Interviewer: What chemical problem does this site pose for a nanobody?

Designer: The target, an OB-fold protein from Terrisporobacter, presents strands and loops where a tryptophan and isoleucines lie among charged side chains. A binder has to cover the greasy parts while giving nearby charges suitable partners. All structures and outcomes here are a model's predictions, not laboratory measurements.

Interviewer: The target sequence is MFIVLIFISDIFSLSKNVKIEIDVDKLLDAYKKSEYWSDKKYEGKYIKLKAIIWHIDLDEKNNTLSIKLKGNDTYKLEATAYDITPRCIEYIENMYEGKDITIYGNFDREENKFIIYMRYFK

The starting nanobody is QVQLVESGGGLVQSGDSLRLSCTASGRTISDALMGWYRQAPGKRRELVADIFRVGTTKYADSVKGRFTISRDNTKDTVYLQMNSLKPEDTAVYYCNADYVDEDDGYWGKGTQVTVSS

Modelled complex:
């Protein structure tokens, strides 16, 4: 299994600093129970998220990758990477709707939309 | 405006099969992530199966190997073939359609499936 790196210069720190690992289903369940306590736990944190790809949007002009992830009837999730490298674009060919994906990045929530600012994925 | 109509539910015995259908009107399902969800009394609505636009399928662990989701985009219809039914499968089954360019998904009114022991 190959790890696809969005920002090669950060590879060393990404593998050592993950404190929060969660499946998307468990994250969504936590938020349905209490948005207040879930924000205290997850908002602004660097997380490792296991999810399912719903839609892939590659903006080649701006080197921006956006991945909509499978959410639920209340919450939507999107992972976004800016300034992606040409090497990352080559690995996008292996992405498809329904594929399991692991995303590492900083978590943010705006109402019913979860945003992960992606550092890398595999 | 999209409308989803489920059919095929009913009362069956443990071990039986049923095939649910969900027909969409208003917008083609070829652009949608289609899914089946179910809700038993006193429980949260749960995912049963998804079928993505490109045909990839995902199943809840409790139904893997017994249920099969499929789609026929030319008929704007999604199906759920349910084999080896168990009393635990008793629920109202809902069809769901999610379009990438719309904020809200669409839901059917549901069809009851009851599996007696």
């Amino acid at each position: 299994m190959f790890i696809v790196l969005i920002f090669i210069s950060d590879i060393f720190s990404l593998s050592k600093n993950v404190k929060i690992e969660i499946d998307v289903d468990k994250l969504l369940d936590a938020y349905k129970k209490s948005e207040y306590w879930s924000d205290k736990k997850y908002e602004g944190k660097y997380i490792k998220l296991k999810a399912i790809i719903w839609h892939i949007d590659l903006d080649e002009k701006n080197n921006t990758l956006s991945i909509k992830l499978k959410g639920n009837d209340t919450y939507k999730l999107e992972a976004t990477a800016y300034d992606i490298t040409p090497r990352c674009i080559e690995y996008i060919e292996n992405m498809y709707e329904g594929k399991d994906i692991t995303i590492y990045g900083n978590f943010d929530r705006e109402e019913n939309k979860f945003i992960i600012y992606m550092r890398y994925f595999k | 405006q999209v409308q989803l109509v489920e059919s095929g539910g009913g009362l069956v015995q443990s071990g039986d099969s049923l095939r649910l259908s969900c027909t969409a009107s208003g917008r083609t399902i070829s652009d949608a992530l289609m899914g089946w969800y179910r809700q038993a009394p006193g429980k949260r609505r749960e995912l049963v199966a998804d079928i993505f636009r490109v045909g990839t399928t995902k199943y809840a662990d409790s139904v893997k190997g017994r249920f099969t989701i499929s789609r026929d985009n030319t008929k704007d219809t999604v199906y759920l073939q349910m084999n080896s039914l168990k009393p635990e499968d008793t629920a109202v089954y809902y069809c769901n359609a999610d379009y990438v360019d719309e904020d809200d998904g669409y839901w059917g009114k549901g069809t009851q499936v009851t599996v007696s022991s």

Both are numbered sequentially, with no antibody scheme. What happens when binder Asp98 goes to Val?

Designer: This CDR3 residue only grazes target Trp54. Predicted binding is sharply reduced, and the model finds no convincing pose. The contacts don't explain it, though a polar side chain may be needed here.

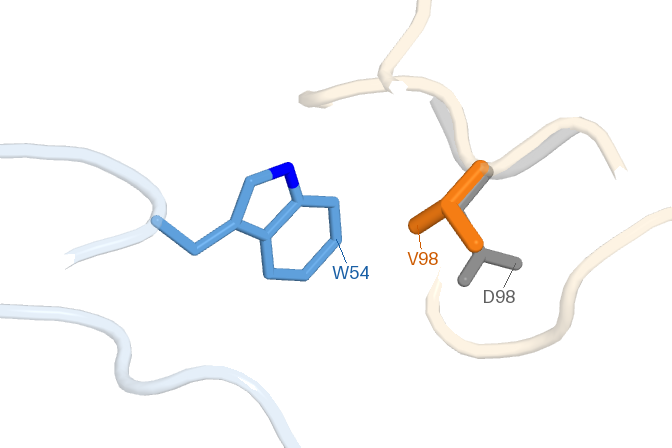
Asp98 to Val near target Trp54, overlaid on the earlier pose, with the old side chain gray, the new one orange and the target blue. Throughout, dashed lines are the polar contacts of just the one model drawn; some don't hold up in repeat predictions, and the text doesn't count them.

Interviewer: What about Val100 to Ala, also in CDR3?

Designer: Val100 rests against target His55 and Lys68, and its backbone hydrogen-bonds to Lys68. The variant ranks better and becomes the reference, the design to beat. Ala keeps that bond and packs against Trp54 and His55. Framework Tyr37 and Arg45 now reach target Asp73, and Arg45's backbone bonds to target Lys32, so the smaller residue may let the binder settle differently.

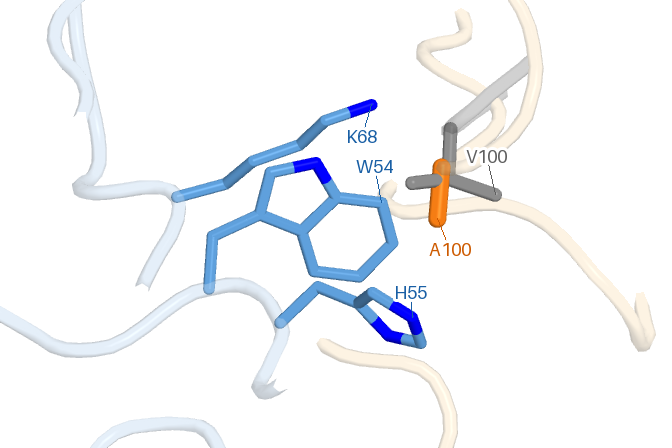
Val100 to Ala beside target Trp54, His55 and Lys68.

Interviewer: Take Asp31 to Ser, Arg53 to Trp and Ala100 to Lys together.

Designer: Asp31, in CDR1, brushes target Trp54. Arg53, in CDR2, lies against Trp54, hydrogen-bonds to His55 and forms a salt bridge with Glu97. Ala100 has the contacts just described. The combination is computed to be very unfavorable, with no reliable pose. Losing the salt bridge or placing a lysine near target Lys68 could each contribute.

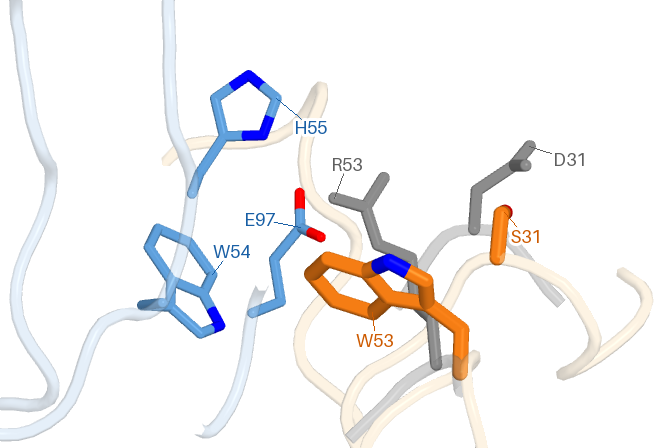
Arg53 to Trp and Asp31 to Ser, with target Trp54, His55 and Glu97.

Interviewer: And Asp31 to Ser with Ala100 to Pro?

Designer: Again, Asp31 skims target Trp54, while Ala100 supplies packing and the backbone bond to Lys68. This variant ranks worse. Ser31 has no lasting contact. Pro packs against Trp54, His55 and Lys68 but, lacking an amide hydrogen, cannot donate a backbone bond. Binder Asp98 gains packing on Trp54, Arg53 loses it, and Arg45 lets go of target Lys32 and Asp73. Proline may constrain the loop, though it isn't tested alone.

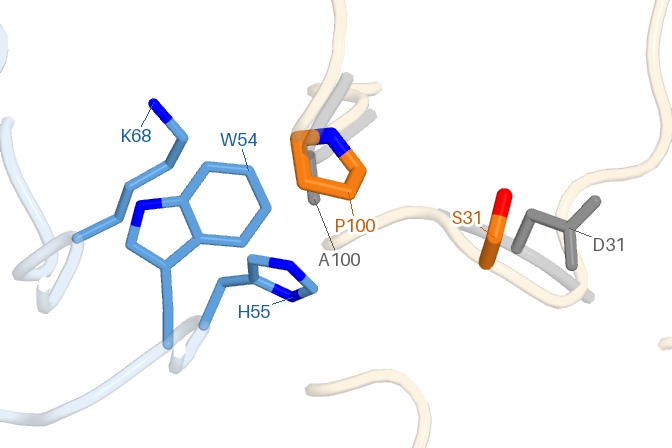
Ala100 to Pro and Asp31 to Ser, with target Trp54, His55 and Lys68.

Interviewer: In CDR2, how do Phe52 to His and Thr56 to Ile fare?

Designer: Phe52 covers target Ile52, Trp54, Glu97 and Gly98, and Thr56 leans on Gly98. The pair is expected to hurt badly, and no pose is convincing. A smaller, more polar ring plausibly covers that patch less well, but Ile56 may share the blame.

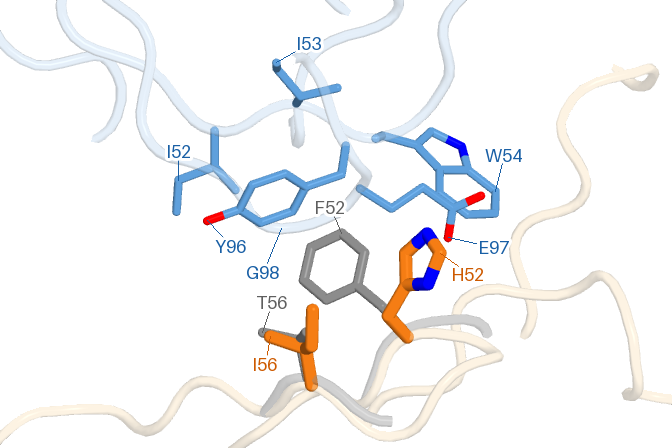
Phe52 to His and Thr56 to Ile overlaid on the earlier pose, near target Ile52, Trp54, Glu97 and Gly98.

Interviewer: Suppose Phe52 goes to Tyr, with Asp31 to Glu and Tyr99 to His.

Designer: Phe52 sits on that same patch, while Asp31 and CDR3's Tyr99 hardly reach target Trp54. By the model, this variant is far less likely to bind, and its placement is uncertain. Tyrosine's hydroxyl may be awkward to accommodate, but three simultaneous mutations leave the cause open.

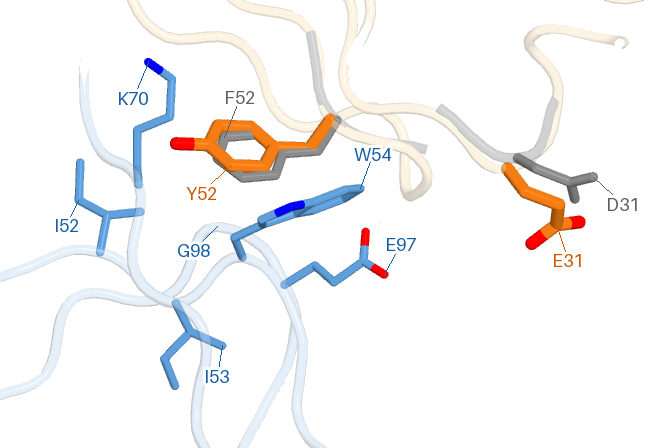
Phe52 to Tyr and Asp31 to Glu overlaid on the earlier pose, near target Ile52, Trp54, Lys70 and Glu97.

Interviewer: What of Thr56 to Ser, Tyr99 to Leu and Asp104 to Thr?

Designer: Thr56 touches target Gly98, Tyr99 grazes Trp54, and Asp104, in CDR3, grazes Lys76. Predicted binding is greatly reduced, with no dependable pose. Such light contacts don't account for that; CDR3's shape or charge may be involved.

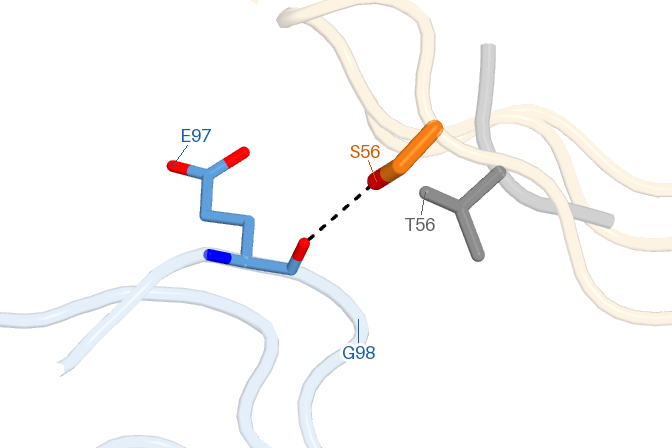
Thr56 to Ser beside target Glu97 and Gly98.

Interviewer: How about Val54 to Asn, Asp98 to Asn and Ala100 to Val?

Designer: Val54, in CDR2, only skims target Glu97, as Asp98 does Trp54. Ala100 packs against Trp54 and His55 and bonds to Lys68. Predicted binding is improved, and all three mutations enter the reference. Asn54 hydrogen-bonds to Glu97's backbone, and Asn98 packs against Trp54. Val100 touches Trp54, His55 and Lys68 without the backbone bond, while Arg53 loses its packing on Trp54. Since Ala outranks Val in the earlier comparison, the asparagines probably supply the gain, though neither is isolated.

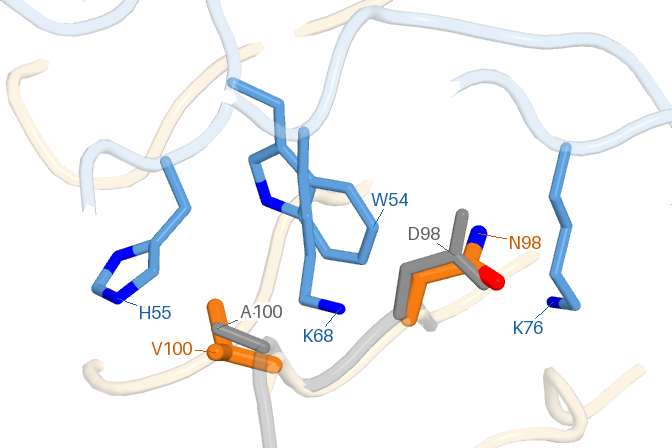
Ala100 to Val and Asp98 to Asn, with target Trp54, His55, Lys68 and Lys76.

Interviewer: Consider Phe52 to Tyr, Val100 to Arg and Gly105 to Ser.

Designer: Phe52 and Val100 both touch target Trp54 and its surroundings, and Gly105, in CDR3, is just within reach of Lys76. The variant ranks far worse. Tyr52 and Ser105 keep the old contacts, and Arg100 trades packing on Lys68 for a backbone bond. However, Tyr37 loses target Asn72 and Asp73, and Arg45 its bond to Lys32. A long, positive side chain near Lys68 might tilt the framework away.

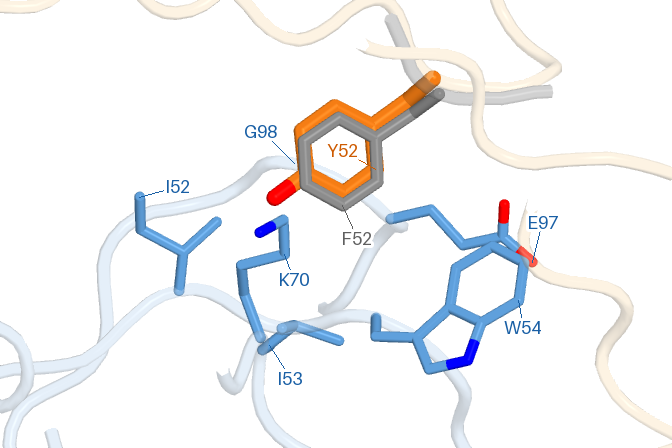
Phe52 to Tyr among target Ile52, Trp54, Lys70, Glu97 and Gly98.

Interviewer: And Phe52 to Trp on its own?

Designer: Phe52 spans target Ile52, Trp54, Glu97 and Gly98. The mutation is computed to be strongly unfavorable, leaving no credible pose. Here the effect belongs to one position, and I infer that the larger double ring fits the space poorly.

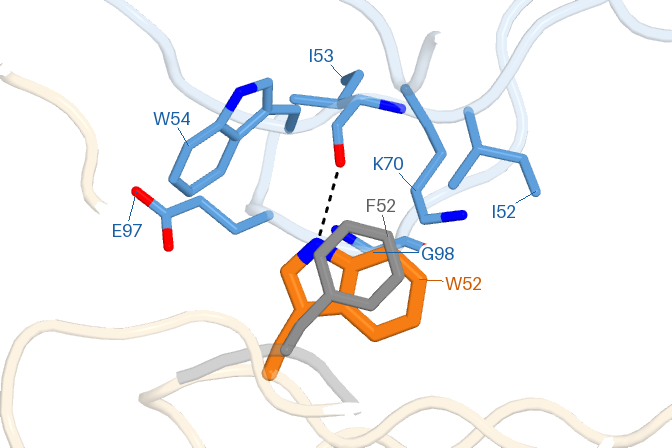
Phe52 to Trp among target Ile52, Trp54, Lys70, Glu97 and Gly98.

Interviewer: What do Leu33 to Val and Asp103 to Asn do?

Designer: Leu33, in CDR1, packs against target Trp54 and Lys70. The backbone of Asp103, in CDR3, hydrogen-bonds to Lys76. Predicted binding is much reduced, and the model cannot settle on a pose. Valine may be too short to reach, or removing a negative charge near Lys76 may matter.

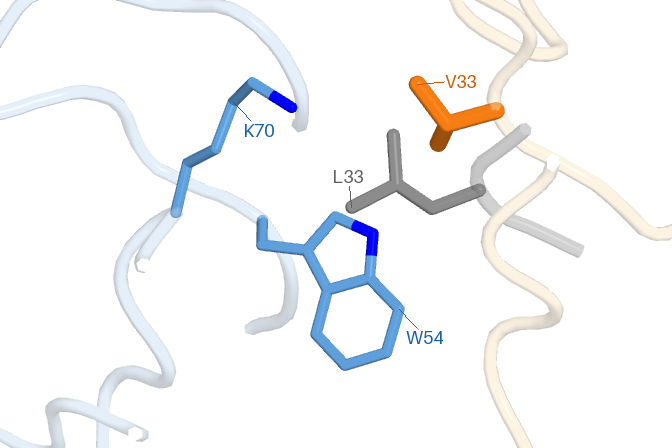
Leu33 to Val beside target Trp54 and Lys70.

Interviewer: What if Phe52 to Trp comes with Arg53 to Tyr?

Designer: Phe52 covers its usual patch. Arg53 hydrogen-bonds to target His55 and holds Glu97 through packing, a backbone bond and a salt bridge. This ranks far worse, with no trustworthy pose. Tyrosine cannot form that salt bridge, but Trp52 alone does comparable damage, so Tyr53's effect is unknown.

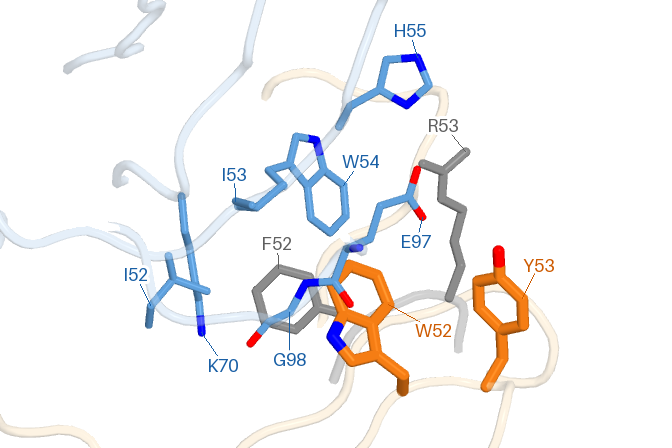
Phe52 to Trp and Arg53 to Tyr, with target Ile52, Trp54, His55 and Glu97.

Interviewer: How does the model treat Thr56 to Ile, Tyr99 to Arg and Val100 to Leu?

Designer: Thr56 meets target Gly98, Tyr99 brushes Trp54, and Val100 contacts Trp54, His55 and Lys68. Together the mutations are expected to hurt considerably. Ile56 adds target Tyr96 and Arg99 still just brushes Trp54, but Leu100 loses Lys68. Tyr37 leaves target Asn72 and Asp73, and Arg45 leaves Asp73. This resembles the Arg100 variant, hinting that bulk at binder position 100 disturbs the framework's seating.

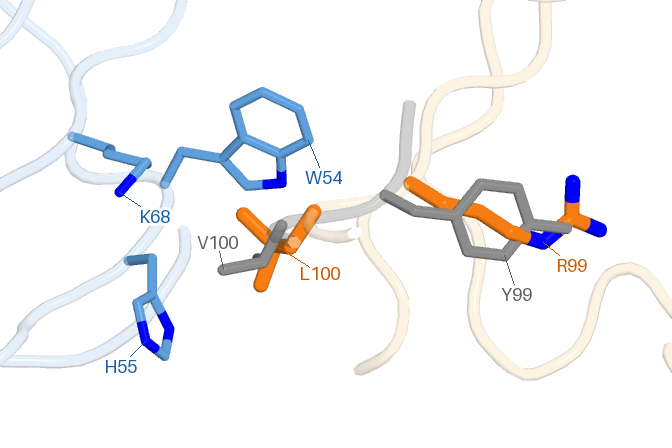
Val100 to Leu and Tyr99 to Arg, with target Trp54, His55 and Lys68.

Interviewer: And Lys58 to Trp with Asn98 to Ile?

Designer: Lys58, in CDR2, lies against target Ile52, hydrogen-bonds to Gly98's backbone and pairs with Asp100. Binder Asn98 rests on Trp54. The model finds binding far less likely and offers no firm pose. Tryptophan forfeits the salt bridge, and Ile98 echoes the earlier hydrophobic Val98, so either could be responsible.

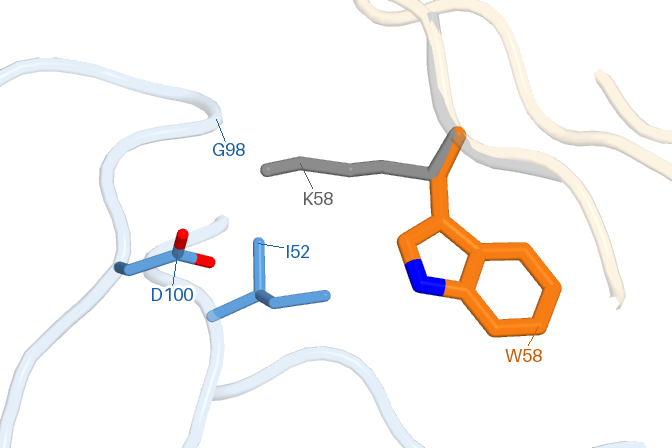
Lys58 to Trp overlaid on the earlier pose, near target Ile52, Gly98 and Asp100.

Interviewer: What about Ile29 to Val with Asp31 to Ser?

Designer: Neither CDR1 residue touches the target consistently in the reference. The pair is computed to be favorable, and both mutations are carried forward. The new residues make no lasting contact either, but Arg53 gains a hydrogen bond to target Trp54's backbone. The effect is presumably indirect, perhaps through CDR1 positioning CDR2. It also suggests that Ser31 isn't the main trouble in the earlier variants containing it.

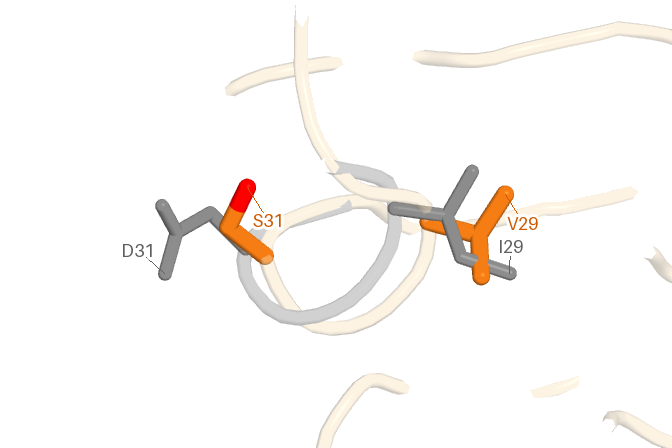
Ile29 to Val and Asp31 to Ser, with no target residue close enough to draw.

Interviewer: How do Tyr99 to Met and Asp103 to Thr compare?

Designer: Tyr99 grazes target Trp54, and Asp103's backbone bonds to Lys76. The variant ranks much worse. Both contacts survive, and Asn98 even gains a bond to Lys76. Yet Arg53 loses its bonds to target Trp54 and His55, and framework Arg44 its packing on Lys32. Changes in CDR3 seem to spread across the interface.

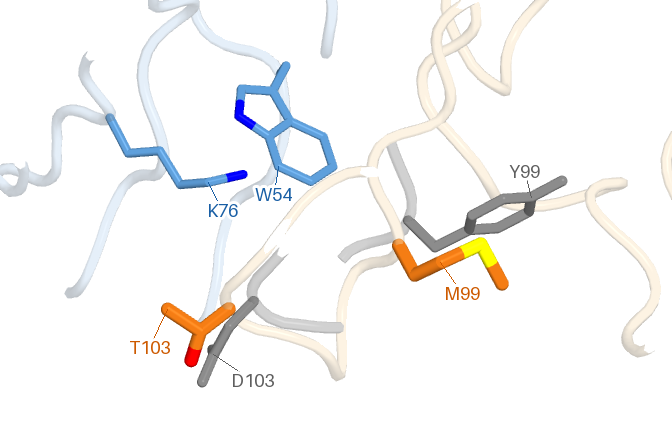
Asp103 to Thr and Tyr99 to Met, with target Trp54 and Lys76.

Interviewer: Take Asn54 to Val, Asn98 to Asp and Asp104 to Asn.

Designer: Asn54 packs against target Glu97 and bonds to its backbone, Asn98 rests on Trp54, and Asp104 skims Lys76. Predicted binding is steeply reduced, and the pose shifts. Asp98 forms a salt bridge with Lys76, but Val54 hardly meets Glu97 and Asn104 has no stable contact. Arg53 loses backbone bonds with target Trp54 and Glu97, and Tyr37 loses Asp73. The new salt bridge apparently cannot compensate. This supports the asparagines at 54 and 98, though the third mutation clouds the comparison.

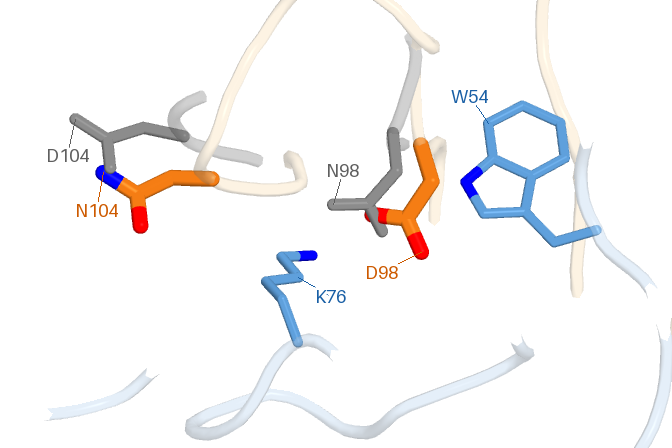
Asn98 to Asp and Asp104 to Asn, with target Trp54 and Lys76.

Interviewer: Which design comes out best overall?

Designer: The one carrying Ile29 to Val, Asp31 to Ser, Val54 to Asn and Asp98 to Asn, with Val100 as at the start. It ranks far better than the starting nanobody, and its predicted interface is moderately confident.

Its sequence is QVQLVESGGGLVQSGDSLRLSCTASGRTVSSALMGWYRQAPGKRRELVADIFRNGTTKYADSVKGRFTISRDNTKDTVYLQMNSLKPEDTAVYYCNANYVDEDDGYWGKGTQVTVSS

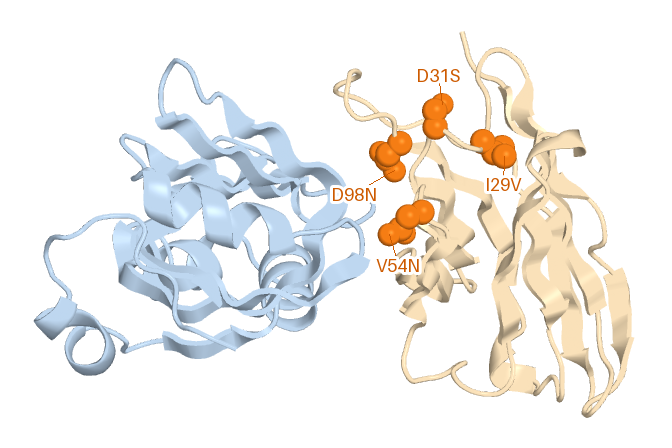
The whole final complex, target pale blue and binder pale orange, with side chains that differ from the start as orange spheres.

Interviewer: What does this target want from a binder?

Designer: The predictions favor covering target Trp54 with closely fitting side chains: Leu33, Phe52, a polar Asn98 and a compact Ala or Val at 100. Around them, charges find partners, with binder Asp50 meeting target Lys70, Arg53 meeting Glu97, Lys58 meeting Asp100 and Arg45 meeting Asp73. Binder Asn54 bonds to Glu97's backbone, while Tyr37, Arg44 and Trp107 extend the framework's grip.

They disfavor Trp at binder position 52 and Val at 98, each tested alone. On weaker evidence from combinations, they also argue against other rings at 52, proline or long side chains at 100, aromatic replacements for Arg53 or Lys58, and changing Tyr99, Asp103 or Asp104, however light their contacts look.